Side-chain edits in a nanobody modelled against a winged helix-turn-helix regulator

The starting design is a nanobody (VHH) of 120 residues, modelled with its CDR2 and CDR3 loops against a winged helix-turn-helix transcriptional regulator from a Phycisphaerae bacterium.

Target sequence: MKPSRRERNSAAGVQPIVARRGHQGGADEFAMIFVALGESTRLAIMQLLPRQAVCKDMYNVVELAQELGLTQPTVSHHLKLLREARLVKCRRQCNSLYFYVNQPAVLRWMAETKKRFGCC

Starting binder sequence: QVQLQESGGGLVQAGGSLRLSCAASGSTSSIKAMGWYRQAPGKEREFVAGITFGDRTAYADSVKGRFTISRDNDTVYLQMNSLKPEDTAVYYCAASSRFSIRRRELIDYWGQGTQVTVSS

A model of the two together, with the target as the first chain:
């Protein structure tokens, strides 16, 4: 009989809950979202963009620049940072890129925030 | 249902000042932006100034440096300085459930308008 009280305790599936590969990757992605949203222009872009790829609601770089009173290169820079954080998606239409919010990613980030920092 | 009530219009000589007010009432919790459009006789209604409820402001090029938009809760104000005869129009308060007011097609609510007349 190999199983003993000690072996049963150590072999009973008690593994340290150390950050799994997915959790470590999620932790990096989690922090990157806060970095991406920690700037007022990027917050304004996230508020302007639709949560779904609806043609009448989406913006291209020119339209965002007009709305925000910024240059196109400045807007493109901010959109690049938001895309790298996976917070926005784009769709090509008529030789132009149009942008919308990656709503599933935002919802996952909100849920993770509540999980880590929520009290109840 | 949201109601918008403008006030403060009138007759003023060129170089003078006026302050417009627009109070929103009713189901105002959905409003994300408010602002002003104007319509001169024989012309289309055009954007003048807007403010989001994150306090981002925008101005038409023709009024930059002369007009200032501000907000106190559900009331927006337009301080109009250095008025020109070309500013003569009916001024309409506008409100949107989106964080944009530059895009006329996204405006959900309109006021009845207040006349501003600038004499030379």
């Amino acid at each position: 009989m190999k199983p003993s009280r000690r072996e049963r305790n150590s072999a009973a599936g008690v593994q340290p809950i150390v950050a799994r590969r997915g959790h470590q990757g999620g932790a990096d992605e989690f922090a990157m979202i806060f970095v991406a949203l920690g700037e007022s222009t990027r917050l304004a872009i996230m508020q302007l963009l639709p949560r779904q790829a609806v043609c009448k609601d989406m913006y291209n770089v020119v339209e965002l620049a007009q709305e925000l009173g910024l240059t196109q290169p400045t807007v493109s820079h901010h959109l690049k940072l938001l895309r790298e954080a996976r917070l926005v998606k784009c769709r090509r239409q008529c030789n132009s890129l149009y942008f919308y919010v990656n709503q599933p990613a935002v919802l996952r980030w909100m849920a993770e925030t509540k999980k880590r920092f929520g009290c109840c | 249902q949201v109601q918008l009530q403008e006030s403060g219009g009138g007759l003023v000589q060129a170089g003078g000042s006026l302050r417009l007010s627009c109070a929103a009432s009713g189901s105002t919790s959905s409003i994300k932006a408010m602002g002003w459009y104007r319509q001169a006789p024989g012309k289309e209604r055009e954007f003048v100034a807007g403010i989001t409820f994150g306090d981002r402001t925008a101005y038409a090029d023709s009024v930059k440096g002369r007009f200032t938009i501000s907000r106190d809760n559900d009331t927006v104000y337009l301080q109009m300085n250095s008025l020109k005869p070309e500013d003569t129009a009916v001024y309409y308060c506008a409100a949107s459930s989106r964080f944009s007011i530059r895009r006329r097609e996204l405006i959900d609510y309109w006021g009845q308008g207040t006349q501003v007349t600038v004499s030379s």

Residues are numbered sequentially along each chain, without an antibody scheme. Most of the interface comes from CDR3, where binder R98, F99, S100, R102 and R103 meet the target helices around Q47, D57 and E67 and the loop bearing Y59. From CDR2, binder R56 forms a salt bridge with target E67, hydrogen bonds to its backbone and rests on L68. Nothing here is measured in a laboratory: structures and outcomes alike are computed predictions. Each trial edits the best design so far, called the parent, and is compared with it.

Trial 1 is R98I/F99Y. In the parent, binder R98 forms a salt bridge with target D57 and a hydrogen bond to the L48 backbone, while binder F99 lies against target Q47. If the binder takes on these edits, its predicted engagement with the target is impaired. The variant cannot be placed reliably. Isoleucine can make neither polar contact of the arginine, a plausible cause, although the edits are not separated.

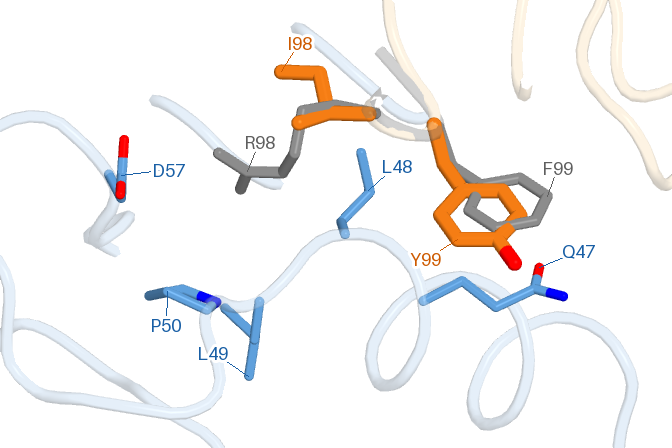
R98I/F99Y laid onto the parent's pose near target Q47, L48 and D57, with old side chains gray, new ones orange and target residues blue. In every panel, a dashed line is a polar contact in that particular model; the description keeps to bonds found in a majority of the models.

Trial 2, F99S/R103W, replaces the ring on target Q47 and an arginine that bonds to the backbone of target K56 and lies along Y59. The pair leaves the modelled hold looser than the parent's, with no dependable pose. Serine offers little packing surface and tryptophan lacks arginine's charge and flexibility, so either may contribute.

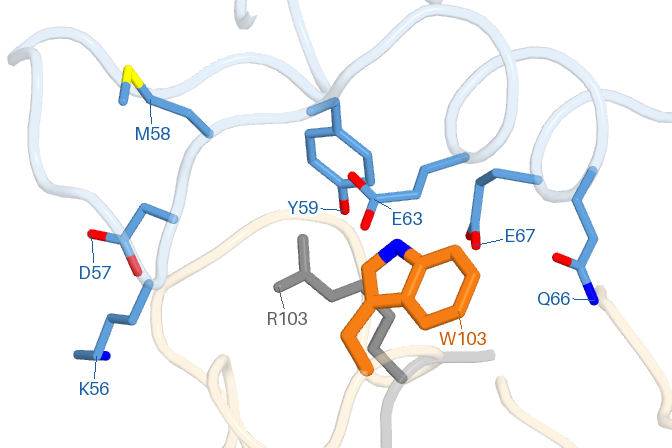
Binder edit R103W among target K56, D57, M58, Y59 and E63.

Trial 3 is S100T/R102N/R103G/L106S. Binder S100 hydrogen bonds to target Y59 and E67, and binder R102 bonds to the Q66 backbone and leans on E67. R103 meets target K56 and Y59, while L106 only grazes D57 and Y59. As long as these edits are included, the binder is expected to underperform the parent. Its placement becomes uncertain. Shortening both arginines probably takes their partners out of reach, but no single edit can be blamed.

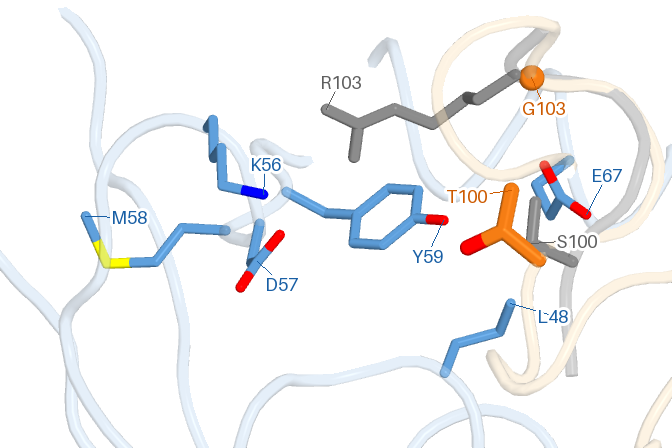
S100T and R103G laid onto the parent's pose beside target K56, Y59 and E67.

Trial 4, A58T, alters a CDR2 residue with no steady target contact. With this edit, predicted engagement is about preserved, and the starting design remains the parent. Binder T58 hydrogen bonds to the backbone of target E67, and R102 and R103 gain contacts with target Q66 and D57, respectively. Binder R98, however, loses its bond to L48, so gains and loss may roughly cancel.

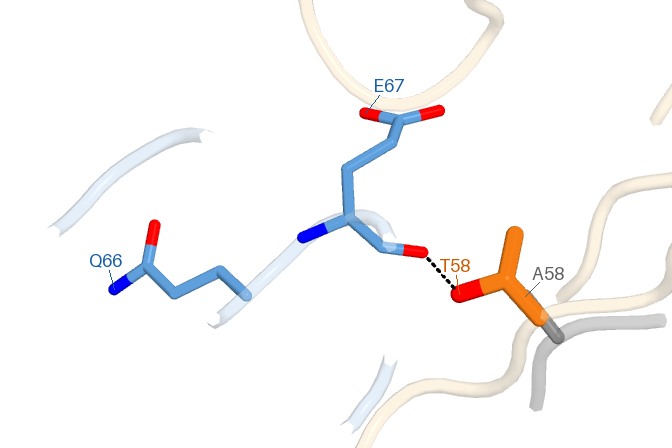
Binder edit A58T beside target Q66 and E67.

Trial 5, E105R, reverses the charge of a CDR3 residue that also lacks a steady partner. The edit leaves the predicted hold tighter, and the variant becomes the parent. Binder R105 lies against target K56 and forms a salt bridge with D57, while R103 gains a salt bridge with target E63. The likely reason is charge matching: a side chain that D57 would repel gives way to one it attracts.

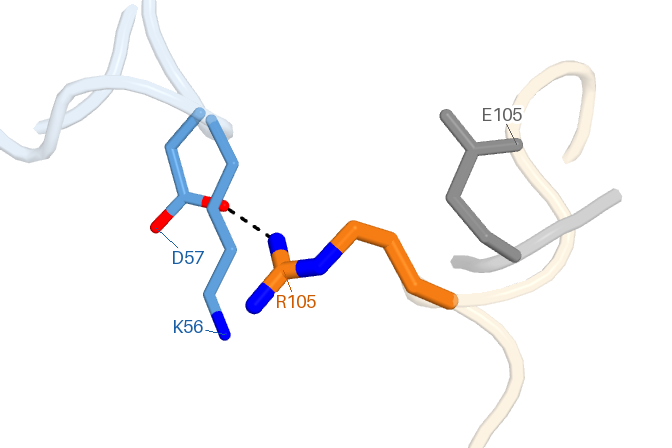
Binder edit E105R beside target K56 and D57.

Trial 6 is F99Y/S100A. In the new parent, F99 rests on target Q47 and S100 hydrogen bonds to target E67. With both edits included, the binder is expected to fall short of the parent. Y99 keeps the Q47 contact, but A100 only brushes target L48, Y59 and E67. Losing the serine's hydrogen bond with nothing gained in exchange is the probable cost.

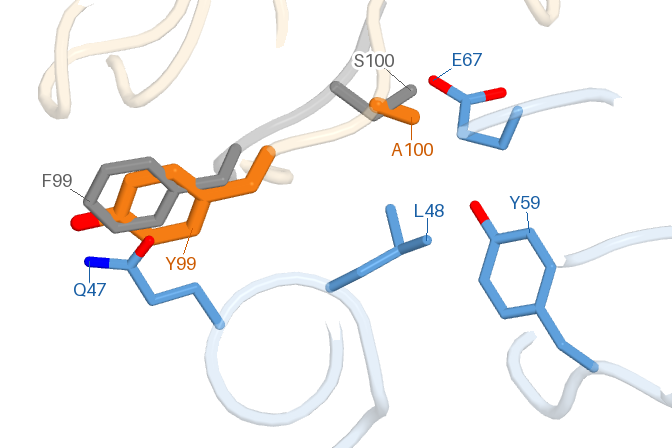
F99Y/S100A with target Q47, L48, Y59 and E67.

Trial 7 is R103Y/R105E. Binder R103 now bonds to the backbone of target K56, D57 and M58, lies on Y59 and pairs with E63, while R105 meets K56 and D57. If the binder takes on these edits, its computed engagement is severely impaired. No reliable pose emerges. Position 105 reverts to the less favored glutamate, and tyrosine presumably cannot replace a guanidinium group, which can donate hydrogen bonds in several directions while pairing with an acid.

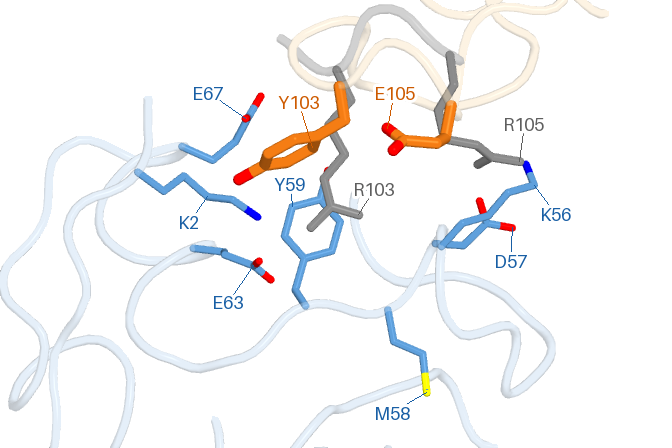
R103Y/R105E with target K56, D57, M58, Y59 and E63.

Trial 8, S100L/R105K, changes the serine bonded to target E67 and the arginine at target K56 and D57. It leaves the predicted hold far looser than the parent's, and the binder's position is unresolved. Since lysine keeps the positive charge, suspicion falls more on leucine, which loses the hydrogen bond and may be too bulky here, though neither edit is isolated.

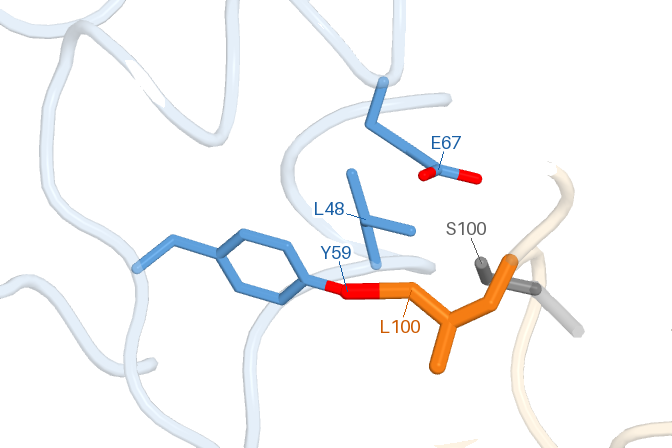
Binder edit S100L among target L48, Y59 and E67.

Trial 9 is F99Y/L106Y. Binder F99 sits against target Q47, and L106 just reaches target Y59. As long as the pair is included, the binder is predicted to outbind the parent, and both edits are carried forward. Y99 stays on Q47, Y106 only skims target K56, D57 and Y59, and binder R98 loses its bond to the L48 backbone. These contacts do not explain the gain.

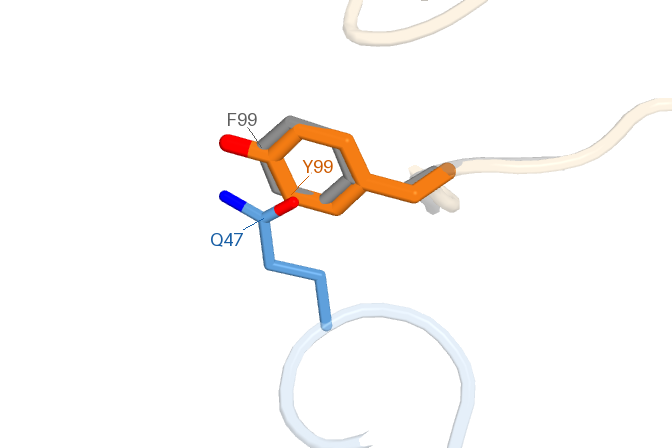
Binder edit F99Y beside target Q47.

Trial 10, R56T/Y99D, edits binder R56, which at this stage rests on target L68, and the tyrosine on target Q47. If the binder adopts both, its engagement is predicted to be greatly weakened. It finds no trustworthy placement. Both replacements are shorter and probably give up packing, and aspartate also adds negative charge to a loop facing several target acids.

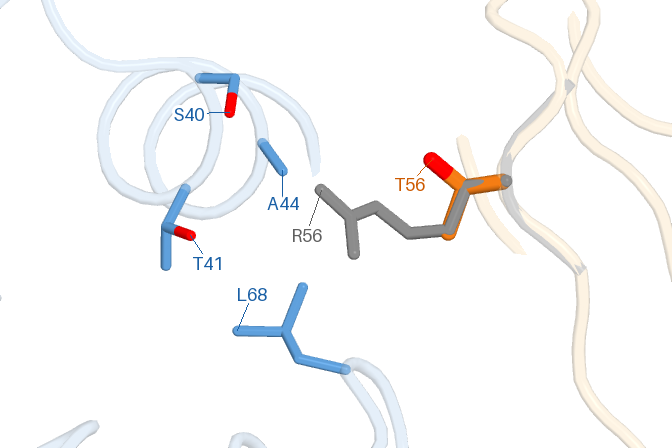
R56T laid onto the parent's pose near target S40, T41, A44 and L68.

Trial 11 is R56T/R98H/R102T/R103H. In order, these binder arginines meet target L68, D57, the Q66 and E67 pair, and the stretch from K56 to Y59 together with E63. The edits leave the modelled hold much looser, with no settled pose. Threonine is neutral and histidine mostly so, and both are shorter than arginine. A collective loss of charge and reach is the likely explanation.

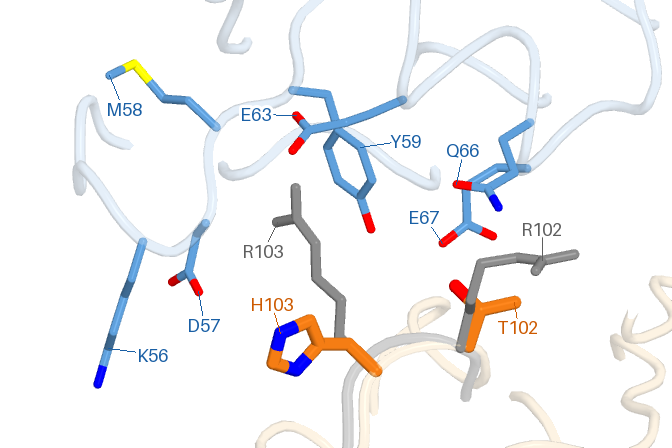
R102T and R103H laid onto the parent's pose near target D57, Y59, E63, Q66 and E67.

Trial 12 is T52L/F53S/A58T/S100A. In CDR2, binder T52 and F53 have no steady contact and A58 grazes target E67, to which S100 of CDR3 hydrogen bonds. With this set included, the binder is expected to outbind the parent, and it takes the parent's place. L52 settles against target L68, S53 brushes Q47, T58 bonds to the Q66 backbone, and both T58 and A100 rest on E67. Binder I101 and R102 gain backbone hydrogen bonds to E67, and Y106 bonds to target D57. A58T alone makes little difference in trial 4, and S100A belongs to the weaker pair of trial 6, so context appears to matter. Here the backbone bonds may replace the serine's while leucine adds nonpolar contact, but the credit belongs to the set.

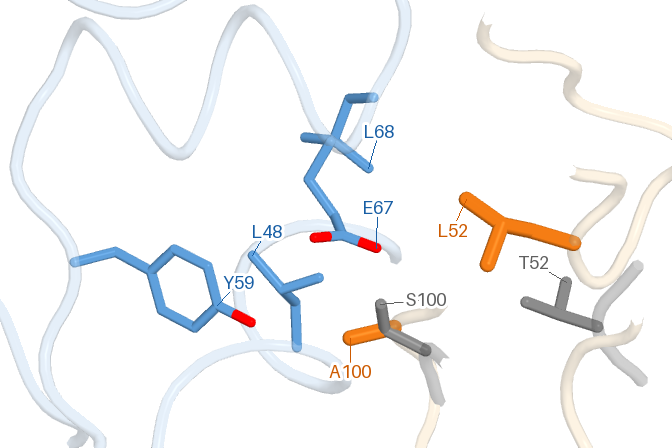
T52L and S100A with target L48, Y59, E67 and L68.

Trial 13 is G54D/I101F. Binder G54 in CDR2 has no steady partner, and I101 meets target E67 through a backbone hydrogen bond. If the binder takes on these edits, its predicted engagement is enhanced, and both are kept. D54 lightly touches target A44, and F101 retains the backbone bond. Binder Y99 now also lies on target A44 and L48, while T58 and A100 no longer rest on E67. The benefit may be indirect, through a small shift that seats the tyrosine more fully.

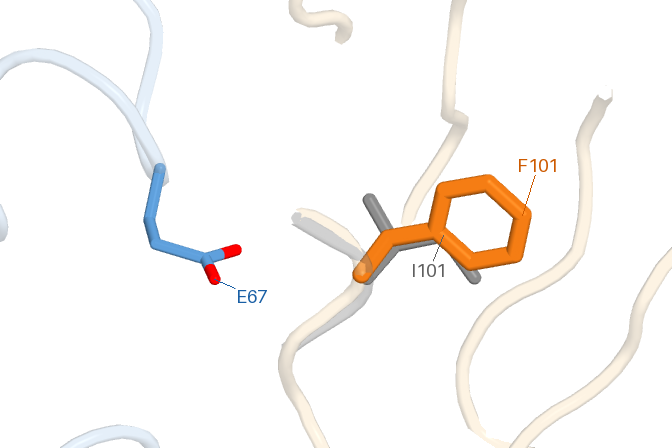
Binder edit I101F beside target E67.

Trial 14, Y99S/R103F, replaces the ring on target A44, Q47 and L48 and the arginine that engages target K56 to Y59 and E63. It leaves the computed hold far looser than the parent's, and no pose can be trusted. Serine is probably too small to cover the helix surface, and a phenylalanine side chain can form neither the arginine's hydrogen bonds nor its salt bridge.

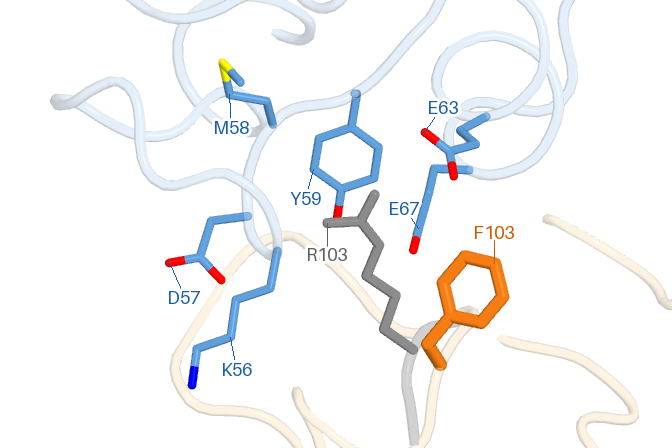
R103F laid onto the parent's pose among target K56, D57, M58, Y59 and E63.

Trial 15, Y99A, edits only the tyrosine on target A44, Q47 and L48. As long as it is included, the binder is predicted to underperform the parent by a wide margin. A99 still touches Q47 but no longer covers A44 or L48, and binder T58 regains its packing on target E67. This single edit isolates position 99 and suggests that the ring's broad, partly nonpolar contact is a major support of the interface.

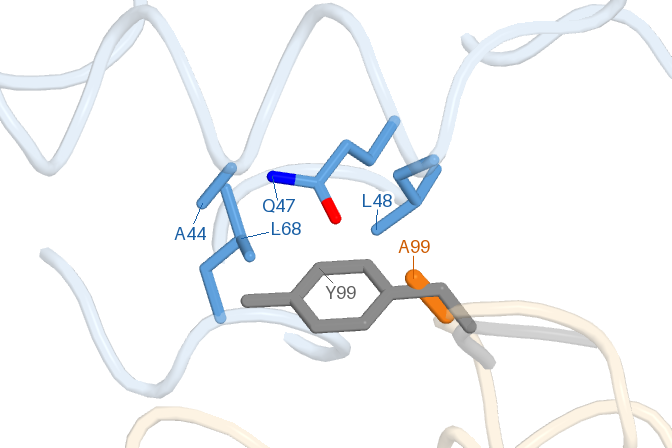
Binder edit Y99A with target A44, Q47, L48 and L68.

Trial 16, Y99R, exchanges the same ring on target A44, Q47 and L48 for a long, charged side chain. If the binder takes on this edit, its modelled engagement is severely impaired. The variant has no reliable placement. Size alone seems insufficient, and a flexible cation probably suits the nonpolar A44 and L48 less well than an aromatic ring does.

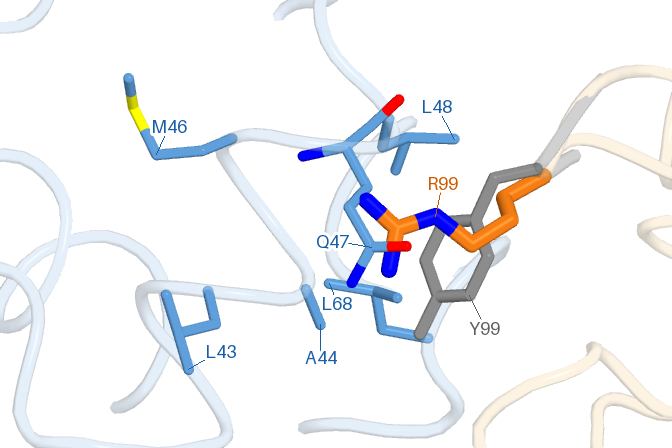
Y99R laid onto the parent's pose near target A44, Q47, L48 and L68.

The best design overall is that of trial 13, carrying T52L/F53S/G54D/A58T/F99Y/S100A/I101F/E105R/L106Y. It is predicted to engage the target far better than the starting design, and its interface is modelled with confidence.

Final binder sequence: QVQLQESGGGLVQAGGSLRLSCAASGSTSSIKAMGWYRQAPGKEREFVAGILSDDRTTYADSVKGRFTISRDNDTVYLQMNSLKPEDTAVYYCAASSRYAFRRRRYIDYWGQGTQVTVSS

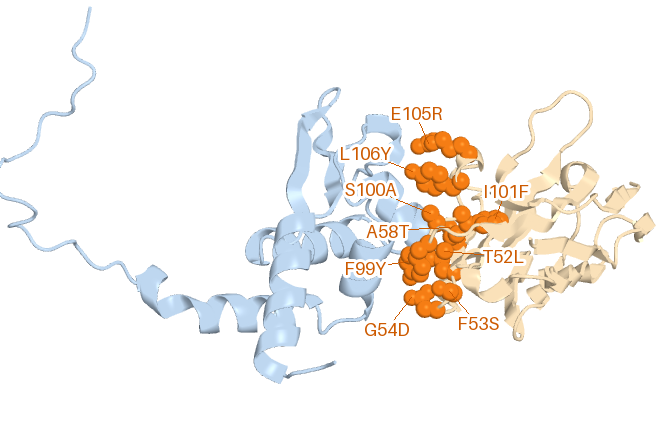
The whole final complex, with the target pale blue, the binder pale orange and side chains that differ from the start as orange spheres.

Against this target, the predictions favor a positively charged CDR3 with an aromatic residue at position 99, where tyrosine covers target A44, Q47 and L48. Single edits support that ring and the choice of arginine over glutamate at 105, although R105 ends up on target K56 without its earlier salt bridge. Arginine also appears favored at binder 98 for target D57, at 102 for Q66 and E67, and at 103 for E63, Y59 and the K56 to M58 backbone, though this evidence comes from combined edits.

Around this core, the predictions favor a small residue at binder 100, provided target E67 keeps a hydrogen bond, either from serine or from the backbone at 101 and 102. Binder Y106 supplies a hydrogen bond to target D57, T58 bonds to the Q66 backbone, and binder R56 finishes bonded to the S40 backbone and resting on A44. They disfavor a small or charged residue at 99, an acid at 105, combinations that strip out the interface arginines and, less certainly, added bulk at 100.